# Nanobody substitutions against a TetR family regulator

The target is a TetR family transcriptional regulator from Alphaproteobacteria.

Target sequence: MGRPSFRYKIIESGMQTVHERGFAGTGLREITAAAGVAQGSFTNHFSSKEEFGVAILDHYFDRLREVIAATLQDQSRTPAARLYAYFDAITDLLEQSGWRFGCLAGNMSLEASETSERLRERLVEIFAEWTQPFADAVRETQAAGASSPDADPDEAGAALLEAWHGAMLRMKVDRSAAPLRRFRHIILPAIVGPAPA

Starting nanobody, numbered sequentially along the chain: EVQLVESGGGLVQTGGSLRLSCTASGSISRFLSMGWYRQVPGTQYELVAGIYLLLPPTYEDSVKGRFTISRDNAKNTLYLQMNSLKPEDTGMYYCAGRRSVDEPASWGQGTQVTVSS

The two are predicted to dock like this:
Amino acid sequence: MGRPSFRYKIIESGMQTVHERGFAGTGLREITAAAGVAQGSFTNHFSSKEEFGVAILDHYFDRLREVIAATLQDQSRTPAARLYAYFDAITDLLEQSGWRFGCLAGNMSLEASETSERLRERLVEIFAEWTQPFADAVRETQAAGASSPDADPDEAGAALLEAWHGAMLRMKVDRSAAPLRRFRHIILPAIVGPAPA
Amino acid sequence: EVQLVESGGGLVQTGGSLRLSCTASGSISRFLSMGWYRQVPGTQYELVAGIYLLLPPTYEDSVKGRFTISRDNAKNTLYLQMNSLKPEDTGMYYCAGRRSVDEPASWGQGTQVTVSS
């Protein structure tokens, strides 16, 4: 058993590097150098770059589950307020970074879908789980009369997450909050009603 | 309420190194963001380095390549490794963190860093 610091260091530092430079653009030597470990330490913990890719996605999504729990699953808020709180929390982080980097899972999905079946399959699972709390919150806004009951909440929840990733794509290119503001002020209210007072 | 306590400051010569520590009374793994700020008396706080739950760390331009922010979730401790220190790095260094968008940031009391010529 390696000390918790070696495997964790490789995942943490490697995840940061992949987030900044992309998965395909990050080599194993670069990952180990960033972690401050010998290159042989990588092969002690991961059989391939692909296995490492799954590990950083899992690590990233574990962190994302904390945000989901604190916002989308916060029962002290109305269902609409939960949705606004989620996107506001992420927007706050993106502002602190200067509107850069976007979502690690989103970035890797654009790179990996044609180059790694294992990464693609894990991302399918991640997006399915990620979508569910959005769909649940949309369903609750409809039941509360805050939004139209005409849309299938499962489809609407998926569409929210898809549109958000599109907004972040443009945010990264433009180095600007404007795409996120368009999502916040046009897309989100169209689906779940106006921001709570 | 999570309390943050800084340590590791001191007097060091130009070119030297220091490692600042910020120990939390509770889990730091749930913080959306944490960071190190510095202030020369009579000036505004300056974000030196930030570490985020969902984003890569960020650094103020003048410290890039010299300073490294990191955290150890098992010890509930945030670190700032400061290498190649310069006199302009002198100031009071504060650890701060935010657990949710609805709460104000928690701040430590600060630790003094003094870099002599």

All structures and effects described here are computed, with each design judged at its predicted interface, and none is measured.

1. S33Y, in CDR1, is predicted to be strongly deleterious compared with the starting nanobody, our template (the best design so far). The serine only grazes the target's L93 and Q96, and with tyrosine the complex has no reliable model. The ring may be short of room, since the binder's Y52 already lies against those residues.

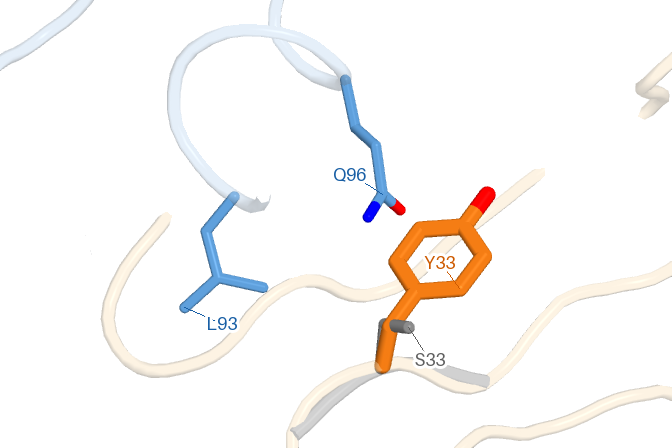
S33Y overlaid on the template's pose near target L93 and Q96, with the old side chain gray, the new one orange and target residues blue. Only one of the repeated predictions is pictured each time, with dashes for its possible hydrogen bonds; some don't hold up in repeat predictions, and the text doesn't count them.

2. P56M, in CDR2, ranks far below the template. The proline rests against the target's H19, E20 and F101, whereas the methionine variant finds no convincing placement. Proline offers a compact nonpolar surface and restrains the backbone, and a long, flexible side chain probably replaces neither well.

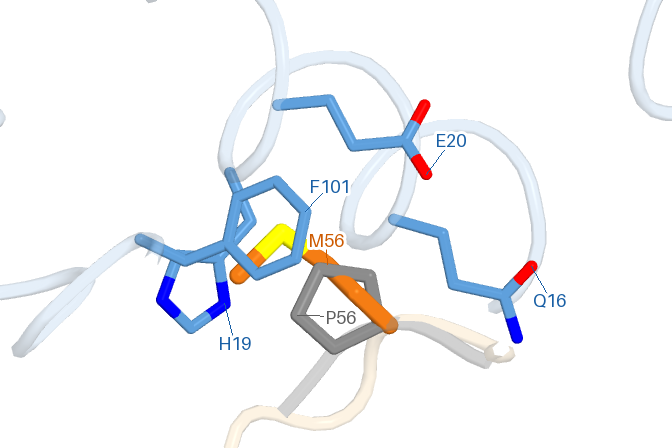
P56M overlaid on the template's pose, with target Q16, H19, E20 and F101.

3. L54S is expected to hurt badly. This CDR2 leucine nestles among the target's Y60, R63, L64 and L93, a largely hydrophobic patch. With serine, no dependable binding mode emerges, plausibly because a small polar group leaves that patch unfilled.

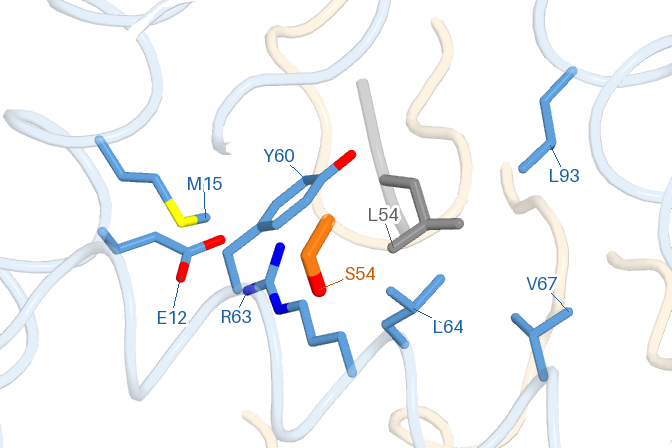
L54S overlaid on the template's pose, among target residues including Y60, R63, L64 and L93.

4. S33T ranks much lower than the template. Threonine adds only a methyl group to a residue that scarcely reaches the target's L93 and Q96, yet the predicted complex becomes uncertain. The contacts do not explain so large an effect.

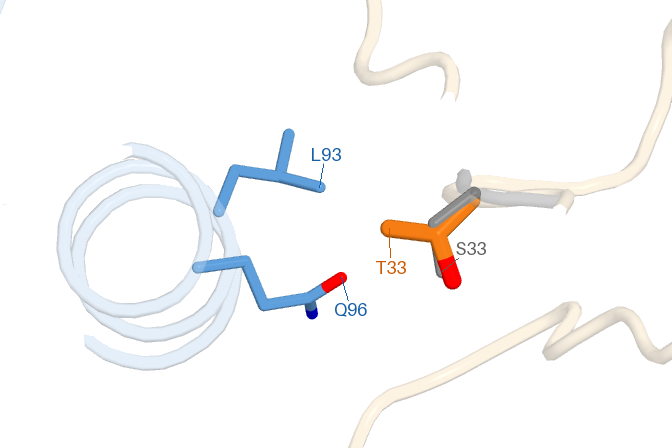
S33T overlaid on the template's pose, beside target L93 and Q96.

5. L54I is predicted to be highly deleterious. Isoleucine matches leucine in size and hydrophobicity, but the fit against the target's Y60, R63, L64 and L93 gives way to an unreliable model. Isoleucine branches closer to the backbone, so together with the serine result this suggests that the site needs leucine's shape as well as its nonpolar character.

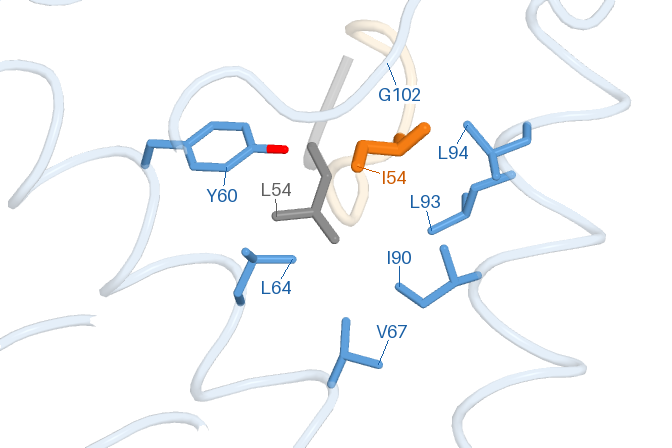
L54I among target residues including Y60, L64, V67 and L93.

6. P57D, in CDR2, is predicted to be beneficial. The aspartate lies against the target's Q16, as the proline did, and the binder's neighboring P56 now reaches Q16 too. A polar residue is a reasonable partner for glutamine, and removing this proline may let the loop settle closer. This variant becomes the template.

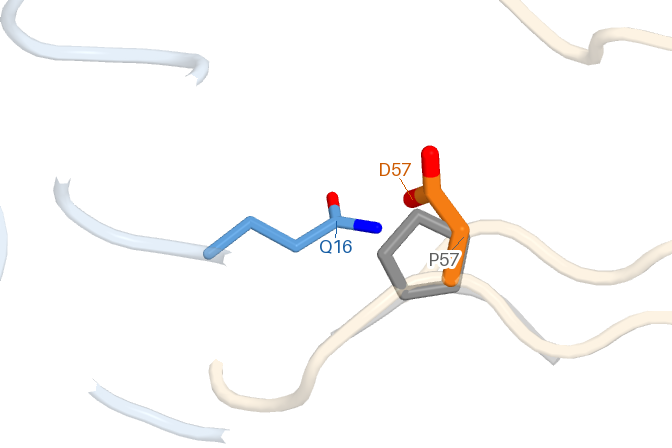
P57D next to target Q16.

7. Y52N, also in CDR2, ranks higher than the template. Tyrosine leans on the target's L93 and Q96. Asparagine keeps the L93 contact while hydrogen bonding to the L93 backbone and to Q96. Elsewhere in the binder, the M34 backbone gains a hydrogen bond to Q96 as S33 loses one, and L55 reaches target S97. A small amide seems to use these polar groups better than the large ring does, and the substitution is carried forward.

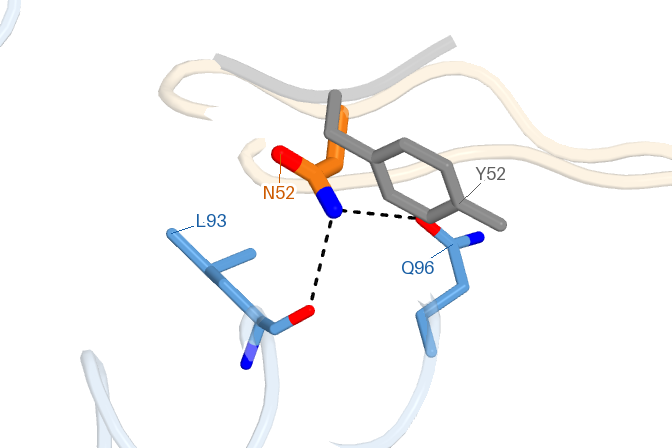
Y52N with target L93 and Q96.

8. S33Y+T58S is expected to help. Y33 spreads across the target's D92, L93 and Q96, while S58 in CDR2, like the threonine, only brushes Q96 and S97. The binder's framework residue Y37 hydrogen bonds to Q96 in place of M34 and N52, and V101 in CDR3 moves from target A89 to A70. S33Y alone ranked far lower in variant 1, so perhaps the smaller N52 has made room for it, although P57D and T58S also separate the two designs. Neither new substitution can take sole credit, and both join the template.

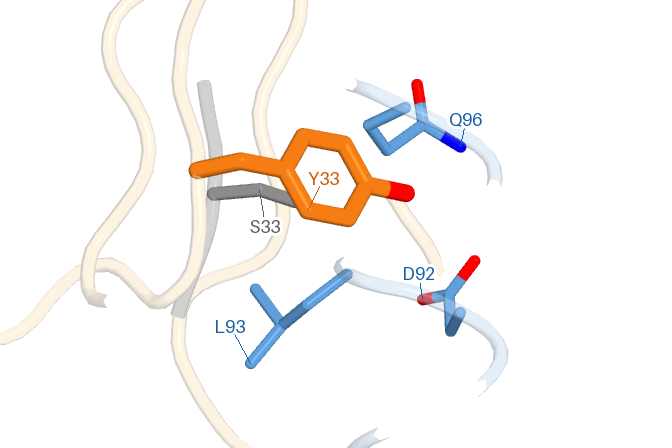
S33Y beside target D92, L93 and Q96.

9. L53Y, in CDR2, is predicted to be neutral. Both residues lie against the target's R63 and hydrogen bond to it through their backbone, an interaction open to either side chain. Tyrosine adds contact and a hydrogen bond with target E66, but this may be worth little where water can compete for the same groups. The template keeps L53.

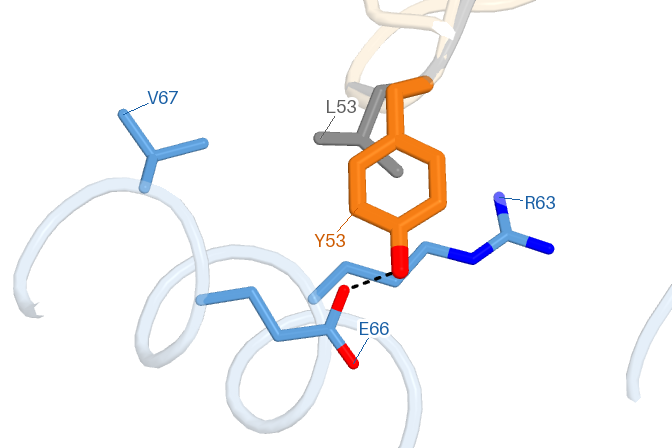
L53Y near target R63, E66 and V67.

10. R98P, in CDR3, ranks lower than the template. The arginine forms a salt bridge with the target's D92, while proline makes no lasting contact. The hydrogen bond to target Q96 also passes from the binder's Y37 to N52. The lost charge pair is the likely cost, though proline could also distort the loop, and R98 stays.

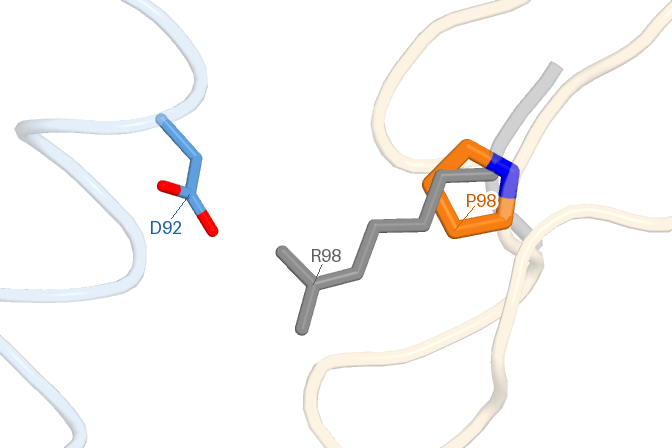
R98P with target D92.

11. A105D is expected to make little difference. Neither side chain at this CDR3 position keeps in touch with the target. The binder's N52 and the backbones of M34 and I51 gain hydrogen bonds to target Q96 while Y37 loses its own, so Q96 appears able to trade partners with little net effect. The template is unchanged.

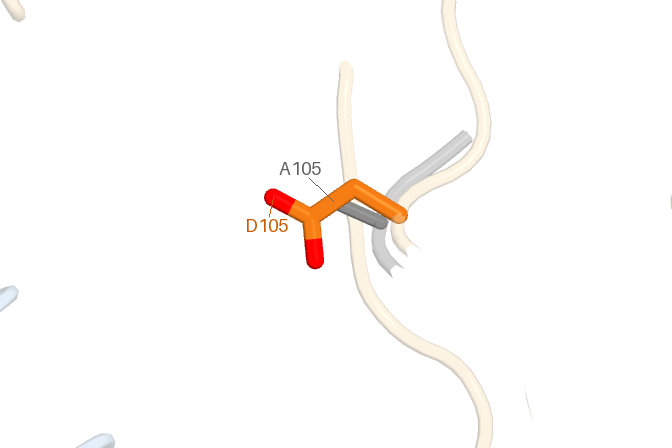
A105D, with no target residue close enough to draw.

12. Y33W+L54G is predicted to be severely deleterious. In the template, Y33 covers the target's D92, L93 and Q96, and L54 fills the patch around Y60 and L64. The variant yields no trustworthy complex. Removing the leucine side chain could be enough, given variants 3 and 5, but the bulkier tryptophan is not tested separately.

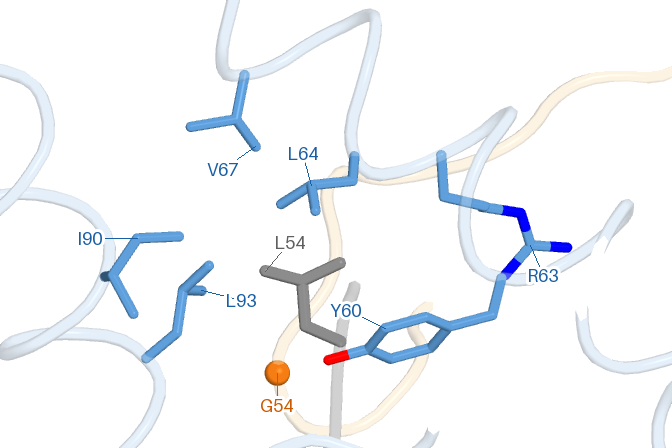
L54G among target residues including Y60, R63, L64 and L93.

13. P56I ranks far lower than the template. Isoleucine still touches the target's H19 and F101, but trades Q16 and E20 for Q96 and S97 as the nanobody shifts. The binder's L55 leaves target L94 for E12, M15 and Q16, and the hydrogen bonds from L53 to target R63 and from Y37 to target Q96 disappear. As with methionine, hydrophobicity is not enough, which suggests that proline holds CDR2 in a shape that fits.

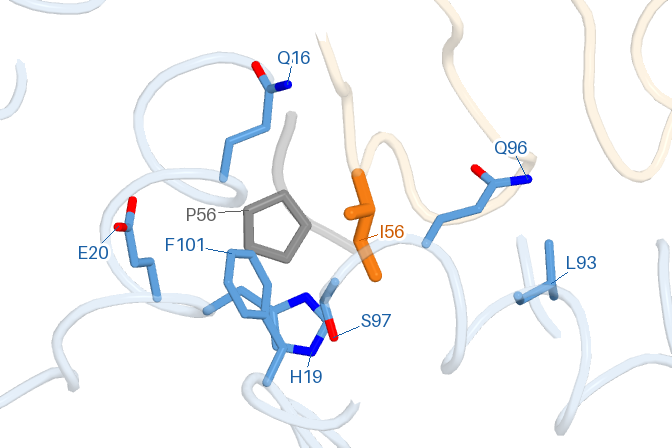
P56I with target residues including H19, Q96, S97 and F101.

14. Y33F+N52H is expected to hurt substantially. Of the target residues they touched, both positions keep only Q96, giving up L93, its backbone hydrogen bond and D92. The binder's L55 loses target S97, V101 slips from target A70 back to A89, and framework R71 sits near the like-charged target R63. A ring at position 52 may again crowd one at 33, but the missing tyrosine hydroxyl could also matter, and this pair cannot separate the two.

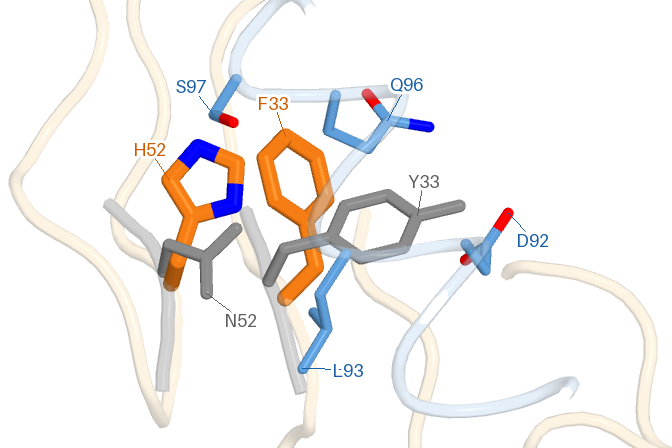
Y33F+N52H beside target D92, L93, Q96 and S97.

15. For L55I, in CDR2, the predicted effect is neutral. Leucine touches the target's L94 and S97, and isoleucine touches S97 and F101. The binder's Y33 gains a hydrogen bond to target D92 but loses Q96, which exchanges Y37 for the binder's M34 backbone and L47. N52 also stops resting against target L93. These changes seem to balance, making position 55 more tolerant of shape than 54. The template retains L55.

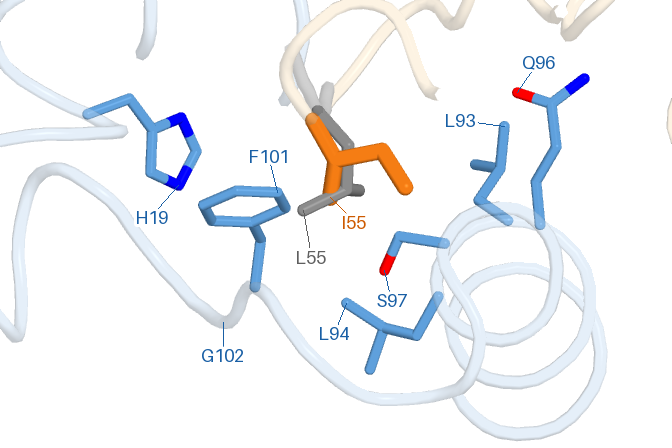
L55I among target residues including L94, S97 and F101.

16. S58N ranks about level with the template. Where serine only skims the target's Q96 and S97, asparagine hydrogen bonds to the Q96 backbone and settles against S97. The new bond may simply repay the cost of stripping water from the amide, and S58 is kept.

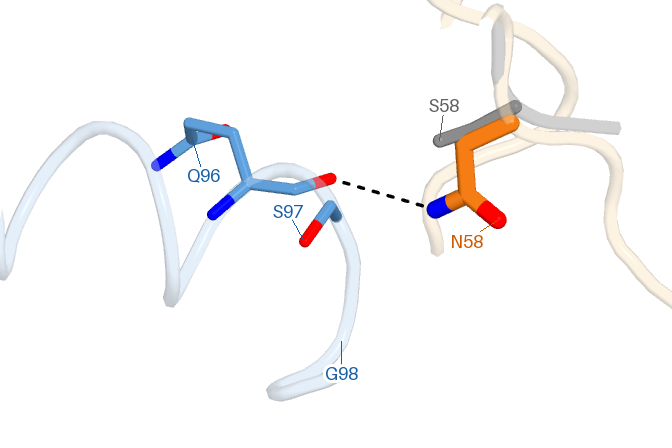
S58N near target Q96, S97 and G98.

The best design overall is variant 8, which carries S33Y+Y52N+P57D+T58S. It ranks far above the starting nanobody, and its interface is predicted with confidence.

Final sequence: EVQLVESGGGLVQTGGSLRLSCTASGSISRFLYMGWYRQVPGTQYELVAGINLLLPDSYEDSVKGRFTISRDNAKNTLYLQMNSLKPEDTGMYYCAGRRSVDEPASWGQGTQVTVSS

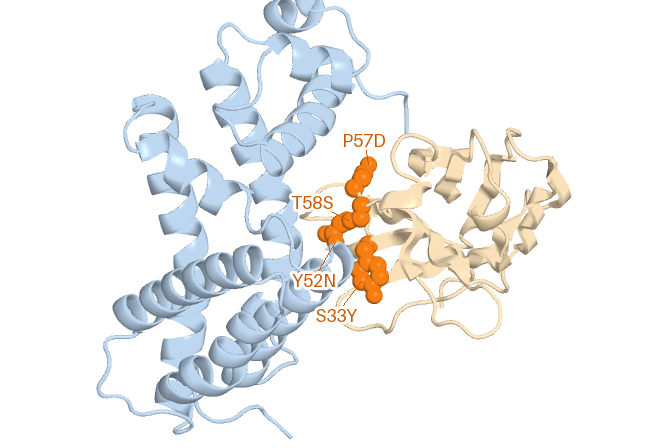
The final complex, with the target pale blue, the binder pale orange and side chains that differ from the start as orange spheres.

Against this target, the predictions favor an interface centered on CDR2. The binder needs leucine at 54 for the patch formed by target Y60, R63, L64 and L93, and proline at 56 against target Q16, H19, E20 and F101. Between them, position 55 accepts leucine or isoleucine. Aspartate at 57 is preferred to proline beside target Q16.

Along the target helix bearing D92, L93 and Q96, the favored combination is a small hydrogen-bonding asparagine at binder position 52, tyrosine at 33, and arginine at 98 to pair with D92. In the final model, the binder's Y37 also hydrogen bonds to target Q96, V101 touches target A70 and T71, and D102 forms a salt bridge with target R77 despite lying near D74, though none of these positions is varied.

The predictions argue against replacing the binder's L54 or P56, even with similar hydrophobic residues, against giving up the R98 salt bridge, and against having rings at both 33 and 52. Extra hydrogen bonds from positions 53 and 58, or a negative charge at 105, bring no predicted gain.